# Side-chain variation in a nanobody modelled against a NUDIX domain protein

The target is a NUDIX domain-containing protein from Eubacteriales, and the sequence used may represent only one domain of it. The site comprises a helix, the loop leading into it and neighbouring strands. Nothing here is measured: the structures are computed, and every binding outcome is inferred from them.

Target sequence: MRVLSSGGVIINNNLILLLKKYNGDYVLPKGRIERGESIQEAALREVKEESGITGEIKKYLGKIEYSFINKVRNIRIDKTVHFFLMSTKDTHTKPQSMEGFKTAKFYERDEAIKLMKYSQEREIIRKAIEEYDREKNEEK

Starting nanobody sequence: QLQLVESGGGLVQAGGSMRLSCAASRNTFLNSMGWHRQAPGKQRELVAKISLVGIYYADSVKGRFTISRDNTKNTVYLQMNSLKVEDTAVYYCAAYGLSNTEYYWGQGTQVTVSS

Structure prediction before any mutation:
């Protein structure tokens, strides 16, 4: 079964937004693409819902893919997650506690990478930093 | 300010084909782009949407309509085949902004399908 999701890497003043789950895991904001929704729309919506942050898309970062077994249904789930580099004007967060997110905070880039639970999301963060730095150099 | 200009509408017989075009005033590569329609006495409805990697079609047009884009021309197309009288509507091009609160609309183009 294939599941499509979208999310964002929000960078403000070299700080990167991460969500912390109640189980202690650090993750990027992301969620399922809804019917009639584009990957851009889903990314913006999920970032807002999960973190309270209003993002502005700057670049497409690509996708990650992984698989797991849903033990309740005993089926293989193949997941694709699209990610966007985003900026924001306001870093005041409101983590979505009812969806299992304890905190939403901005971290220094090296710390964000060390905290990130999943290796593929770490690679997405590294790509986001590269693109962010390229944009800052072009502004000079 | 992003401006969208539709063209290609008109009168067509049922079973026929028509191609709509939407030219954007600037680069829309990162924008999700779409076509909506509003038939007489009905609410505006999403017909088709194209993003960087995905395409959506309303159930009523799936298999008959094709959305595409040419990023070198900043233009989005709607190829409409096997047209039906119920496809009669004003068709609007839309660009969804790079933040949650911005939408851009074209002026609309009339499509009339006669039996």
């Amino acid at each position: 079964m294939r599941v499509l999701s979208s999310g964002g890497v929000i960078i403000n003043n070299n700080l990167i937004l991460l969500l912390k789950k109640y189980n202690g895991d650090y993750v990027l904001p992301k969620g399922r693409i809804e019917r009639g929704e584009s990957i851009q729309e889903a990314a913006l919506r999920e970032v807002k819902e999960e973190s309270g942050i209003t993002g502005e898309i700057k670049k497409y970062l690509g996708k990650i893919e992984y698989s797991f077994i849903n033990k309740v249904r005993n089926i293989r789930i193949d997941k694709t997650v699209h990610f966007f580099l985003m900026s924001t004007k306001d870093t005041h967060t409101k983590p979505q506690s009812m969806e299992g997110f304890k905190t939403a905070k901005f971290y220094e880039r090296d710390e964000a990478i060390k905290l990130m639970k999943y290796s593929q999301e770490r690679e997405i963060i590294r790509k986001a930093i590269e693109e962010y730095d390229r944009e800052k150099n072009e502004e000079k | 300010q992003l401006q969208l200009v539709e063209s290609g509408g008109g009168l067509v017989q049922a079973g026929g084909s028509m191609r709509l075009s939407c030219a954007a005033s600037r680069n829309t590569f990162l924008n999700s782009m779409g076509w909506h329609r509003q038939a007489p006495g009905k609410q505006r409805e999403l017909v088709a949407k194209i993003s960087l990697v995905g395409i959506y079609y309303a159930d009523s047009v799936k298999g008959r309509f094709t959305i595409s884009r040419d990023n070198t021309k900043n233009t989005v197309y709607l190829q409409m085949n096997s047209l039906k009288v119920e496809d009669t509507a004003v068709y609007y091009c839309a660009a969804y902004g790079l933040s949650n609160t911005e939408y851009y609309w074209g002026q609309g183009t009339q499509v009339t399908v006669s039996s």

On the target, the loop runs from Arg35 to Ser38, the helix presents Ile39, Gln40, Glu41 and Leu44, and the strands supply Glu56 to Tyr60, His82 and Phe84. All changes are made to the nanobody. Each candidate is built from and compared with the working design, the best sequence so far.

## 1. Tyr56Ala and Gly97Leu

Tyr56 in CDR2 rests against target Arg35 and Gly36, while Gly97 in CDR3 grazes target Leu44. Together, the changes are predicted to weaken binding greatly. No reliable pose emerges, and the cause could be the lost ring, the added bulk or both.

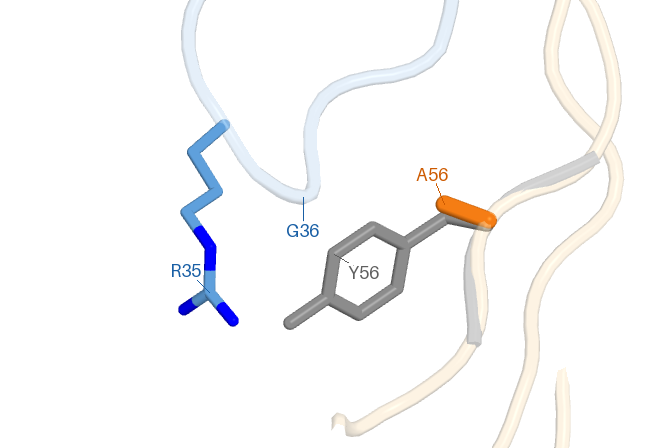
Tyr56Ala beside target Arg35 and Gly36, with the old side chain in gray, the new in orange and target residues in blue. Dashes in these pictures mark polar contacts in a single prediction; some don't hold up in repeat predictions, and the text doesn't count them.

## 2. Tyr56Gln

The tyrosine lying on target Arg35 and Gly36 now changes alone. Predicted affinity is far lower, and the nanobody cannot be placed with confidence. A flexible amide probably cannot replace the broad ring that covers this loop.

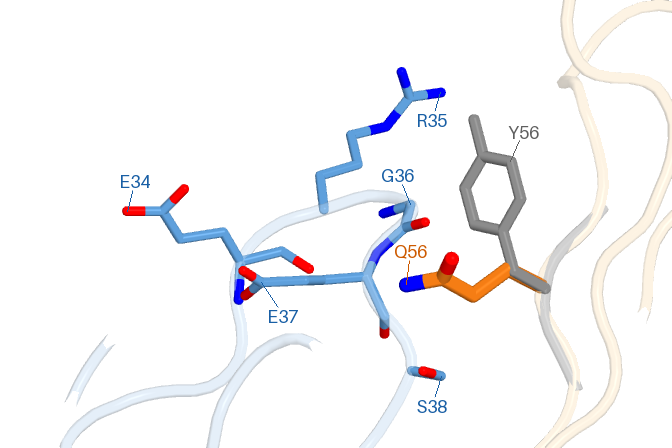
Tyr56Gln with the target segment from Glu34 to Ser38.

## 3. Lys49Gly, Ser51Thr and Val53Tyr

In CDR2, Lys49 forms a salt bridge with target Glu41 and a hydrogen bond to the backbone of target Gly36. Ser51 brushes target Ser38 to Gln40, and Val53 sits against target Ile39 and His82. This candidate is far inferior by the score and has no dependable pose. Losing the lysine's polar contacts and crowding the valine's position are both plausible causes.

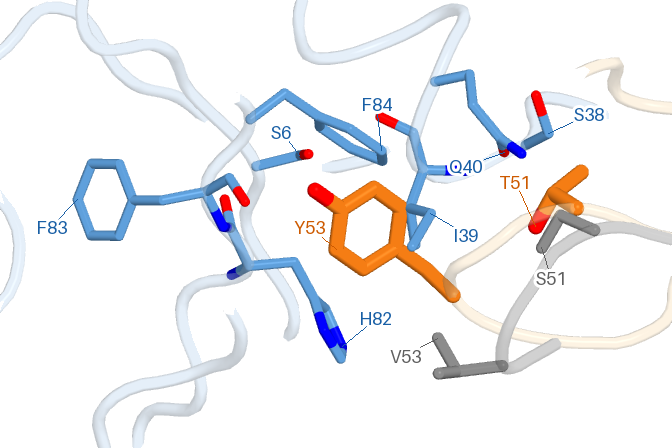
Val53Tyr and Ser51Thr near target Ser38, Ile39, Gln40 and His82.

## 4. Leu98Gln

Leu98 in CDR3 lies against target Ile57, and their backbones share a hydrogen bond. With glutamine, predicted binding is much weaker. The pose is uncertain, but since glutamine offers the same backbone groups, the loss of nonpolar packing is the likelier explanation.

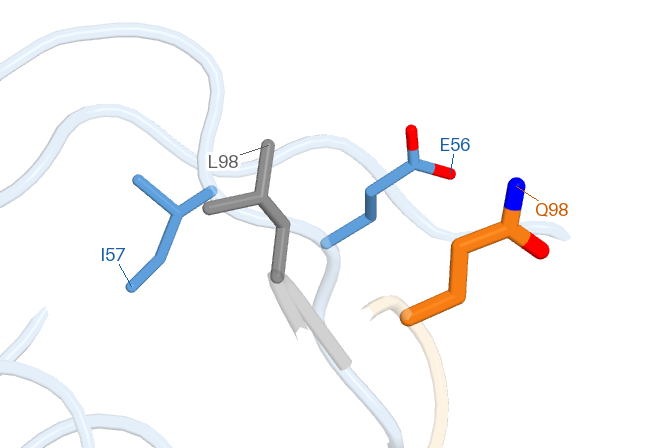
Leu98Gln beside target Glu56 and Ile57.

## 5. Leu52Tyr and Tyr96His

Leu52 in CDR2 meets the rings of target Tyr60 and Phe84, and Tyr96 in CDR3 leans on target Glu41. Predicted affinity is much lower for the pair, with no trustworthy contacts to inspect. Tyrosine may be too large at position 52, or histidine may cover the glutamate less well.

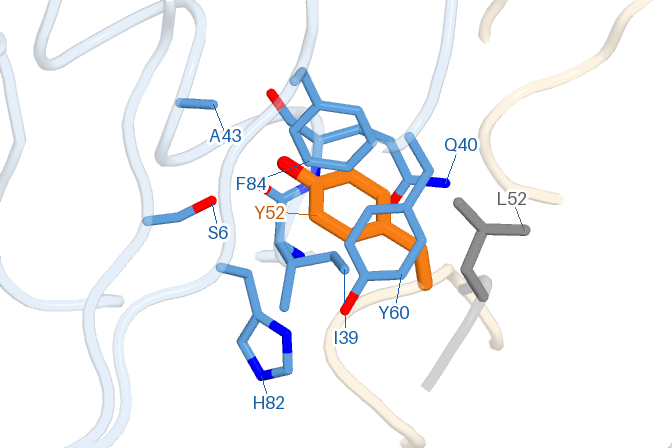
Leu52Tyr among target Ile39, Gln40, Tyr60, His82 and Phe84.

## 6. Ser32Ala

Ser32 in CDR1 makes only glancing contact with target Ser38, Gln40 and Glu41. Removing its hydroxyl is predicted to weaken binding sharply. No convincing complex results, and the serine's slight contacts do not explain so large an effect.

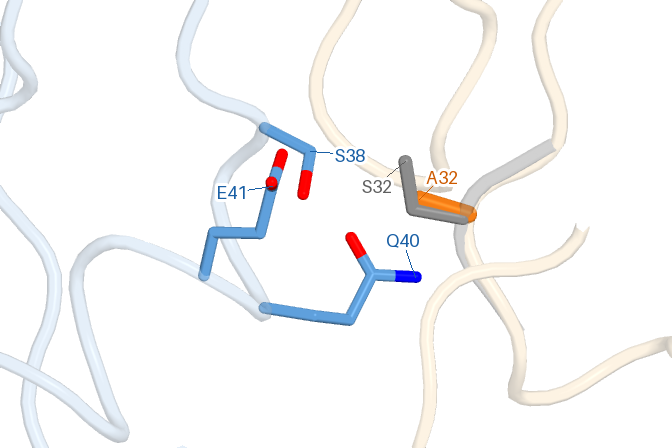
Ser32Ala near target Ser38, Gln40 and Glu41.

## 7. Ser99Gly

Ser99 in CDR3 lightly touches target Leu44 and Gly55. The glycine candidate is far inferior by the score, and its placement is unresolved. With little direct contact to lose, added flexibility in CDR3 is a possible cause.

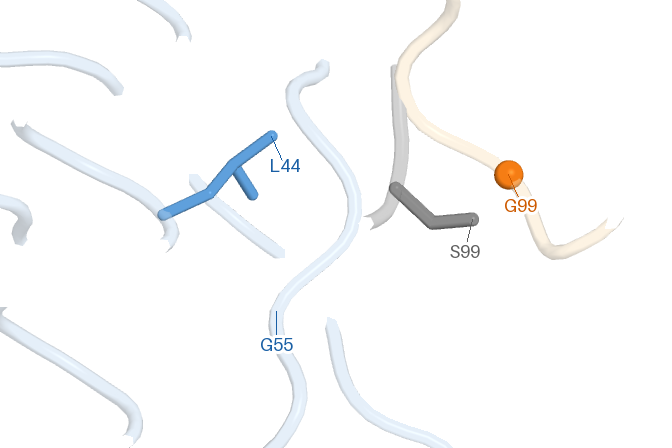
Ser99Gly with target Leu44 and Gly55.

## 8. Ser51Asp, Tyr56Asp and Asn100Pro

Ser51 skims target Ser38 to Gln40, Tyr56 covers target Arg35 and Gly36, and Asn100 in CDR3 rests on target Leu44. Predicted binding is far weaker, without a reliable pose. Removal of the tyrosine is a reasonable suspect given candidate 2, although the effects are not separated here. The starting sequence remains the working design.

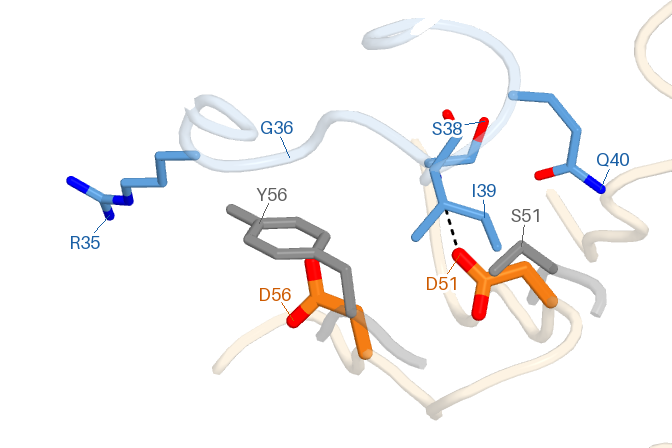
Ser51Asp and Tyr56Asp near target Arg35, Gly36, Ser38, Ile39 and Gln40.

## 9. Ser51Asp and Ser99Arg

Both serines make marginal contact, Ser51 with target Ser38 to Gln40 and Ser99 with target Leu44 and Gly55. The changes are predicted to strengthen binding, and both enter the working design.

Asp51 fits against target Ser38 and Ile39 and hydrogen-bonds to the latter's backbone. A carboxylate generally suits the start of a helix, where backbone amides lack partners. Arg99 lies along target Glu56 and forms a salt bridge with it, despite the like charge of target Lys89 nearby. Either new interaction, or both, could account for the gain.

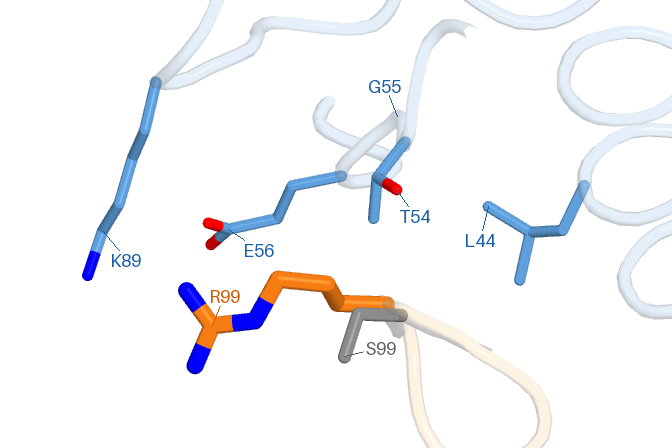
Ser99Arg with target Leu44, Thr54, Gly55, Glu56 and Lys89.

## 10. Phe29Leu, Arg99Thr and Asn100Leu

Phe29 in CDR1 has no consistent target contact, Arg99 pairs with target Glu56, and Asn100 now only grazes target Leu44. Predicted affinity is far lower, and no pose is credible. Threonine cannot keep the salt bridge, though the other changes may also disturb the binding loops.

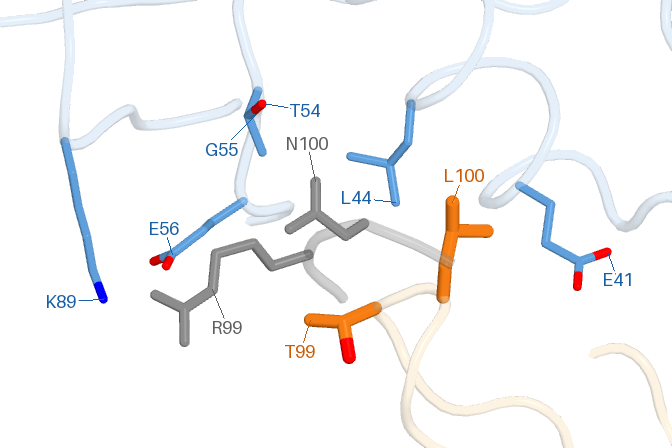
Arg99Thr and Asn100Leu near target Glu41, Leu44, Glu56 and Lys89.

## 11. Asn31Arg

Asn31 in CDR1 just reaches target Gln40. With arginine the candidate is superior by the score and becomes the working design. Arg31 touches the same residue just as lightly, so its contacts leave the improvement unexplained.

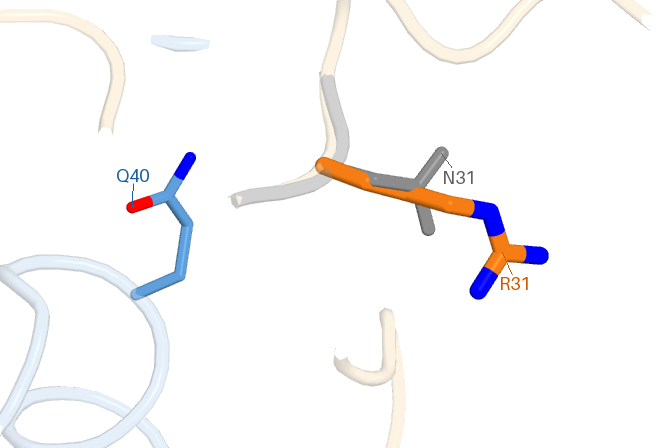
Asn31Arg beside target Gln40.

## 12. Leu30Trp, Val53Ile and Arg99Asn

Leu30 in CDR1 hydrogen-bonds through its backbone to target Gln40 and rests on target Lys59. Val53 nestles among target Ile39, Tyr60 and His82, while Arg99 pairs with target Glu56. The combination is predicted to weaken binding severely and gives no dependable complex. The larger side chains may fit poorly, and asparagine lacks the charge for the salt bridge.

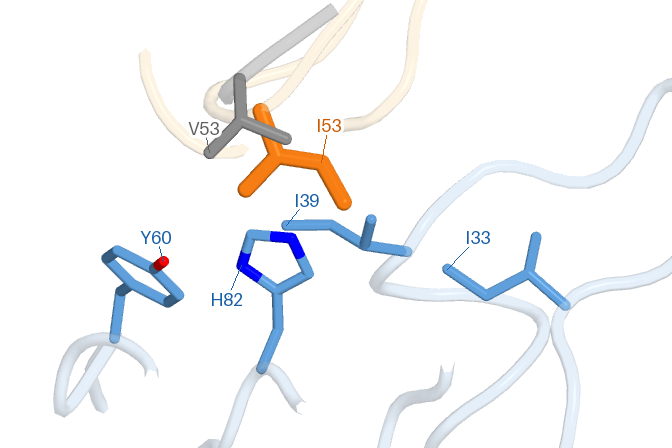
Val53Ile among target Ile33, Ile39, Tyr60 and His82.

## 13. Ser32Asn, Asp51Arg and Gly97Lys

In the working design, Ser32 hydrogen-bonds to target Ser38, Asp51 does so to the backbone of target Ile39, and Gly97 brushes target Leu44. Predicted binding is much weaker, leaving the pose uncertain. Charge reversal at the start of the helix could be responsible, as could crowding, since each replacement is larger.

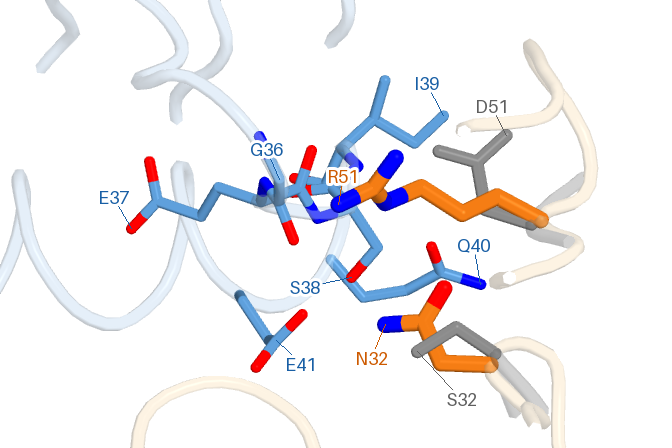
Asp51Arg and Ser32Asn with the target segment from Gly36 to Glu41.

## 14. Gly97Val

Gly97, with its faint contact to target Leu44, changes alone. The candidate is far inferior by the score and cannot be positioned reliably. Every larger residue tried here accompanies a large loss, which suggests that CDR3 needs the small size or backbone freedom of glycine at this point.

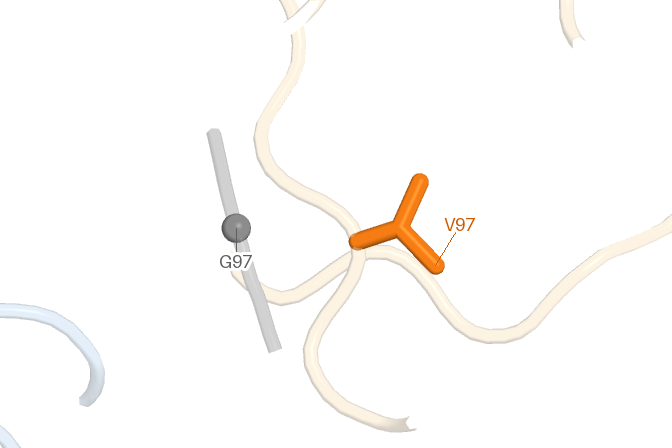
Gly97Val in the nanobody, with no target residue near enough to be drawn.

## 15. Leu98Val

Leu98 lies against target Ile57 and pairs with its backbone. Predicted affinity is lower with valine, so the working design keeps leucine. Val98 preserves both interactions, although elsewhere the nanobody's Tyr56 no longer rests on target Arg35. The penalty is milder than that of glutamine, consistent with a position that prefers a nonpolar side chain. The shorter valine may shift how the nanobody sits.

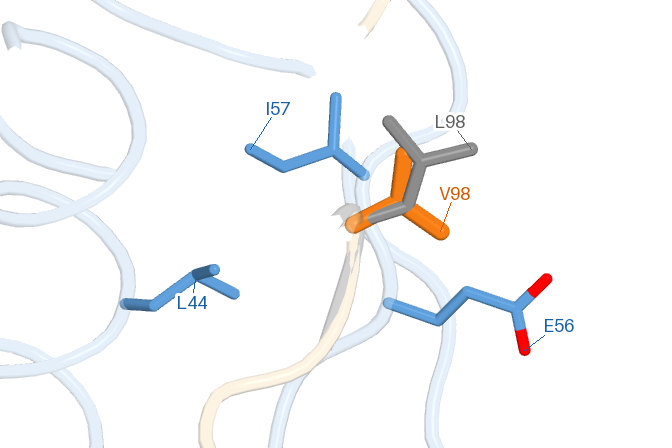
Leu98Val near target Leu44, Glu56 and Ile57.

## 16. Arg31Leu, Ser32Ala and Asn100Pro

Arg31 grazes target Gln40, Ser32 hydrogen-bonds to target Ser38, and Asn100 skims target Leu44, Lys48 and Gly55. Predicted binding is stronger, and all three changes are carried forward.

Pro100 settles against target Leu44 and Thr54. Leu31 remains in slight contact with target Gln40, while Ala32 loses the hydrogen bond and only brushes target Ser38 and Gln40. Proline may add nonpolar packing and stiffen CDR3, but its contribution is not isolated. Ser32Ala, very costly alone in candidate 6, appears to depend on the surrounding sequence.

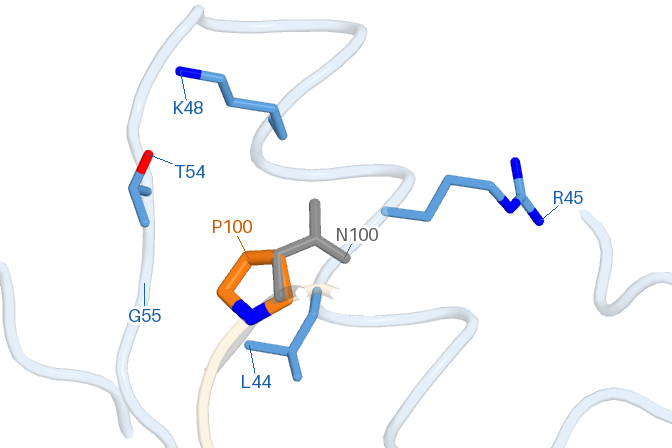
Asn100Pro with target Leu44, Arg45, Lys48, Thr54 and Gly55.

## The final design and what the predictions favor

Candidate 16 is the best overall, with far higher predicted affinity than the start and a confidently modelled interface. Its net changes are Asn31Leu, Ser32Ala, Ser51Asp, Ser99Arg and Asn100Pro.

Final nanobody sequence: QLQLVESGGGLVQAGGSMRLSCAASRNTFLLAMGWHRQAPGKQRELVAKIDLVGIYYADSVKGRFTISRDNTKNTVYLQMNSLKVEDTAVYYCAAYGLRPTEYYWGQGTQVTVSS

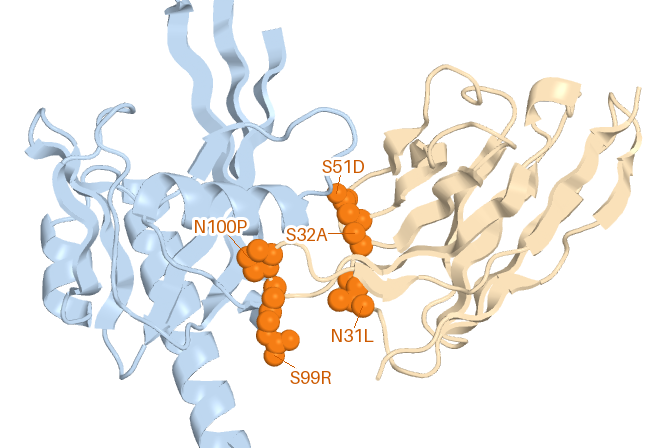
The final complex, with the target in pale blue, the nanobody in pale orange and side chains that differ from the start as orange spheres.

At the target's loop and helix, the predictions favor an aromatic ring accompanied by well-placed charges. The nanobody's Tyr56 covers target Arg35 and Gly36, framework Asp59 pairs with target Arg35, and Asp51 accepts a hydrogen bond from the backbone of target Ile39. Target Glu41 is engaged by the nanobody's Lys49, Tyr96 and Tyr103.

Toward the strands, they favor aliphatic side chains of moderate size: Leu52 against target Tyr60 and Phe84, Val53 against target Ile39 and His82, Leu30 along target Ile57 to Lys59, and Leu98 on target Ile57. The best design adds a positive charge at nanobody position 99 for target Glu56 and a proline at position 100 for target Leu44 and Thr54, though neither is tested alone.

The clearest changes to avoid in the nanobody are loss of the ring at position 56, a bulky residue at 97, a polar or shorter one at 98, and glycine at 99. Alanine at 32 is tolerated only in some contexts. Larger residues at 30, 52 and 53 also look unfavorable, but that evidence comes only from combined changes.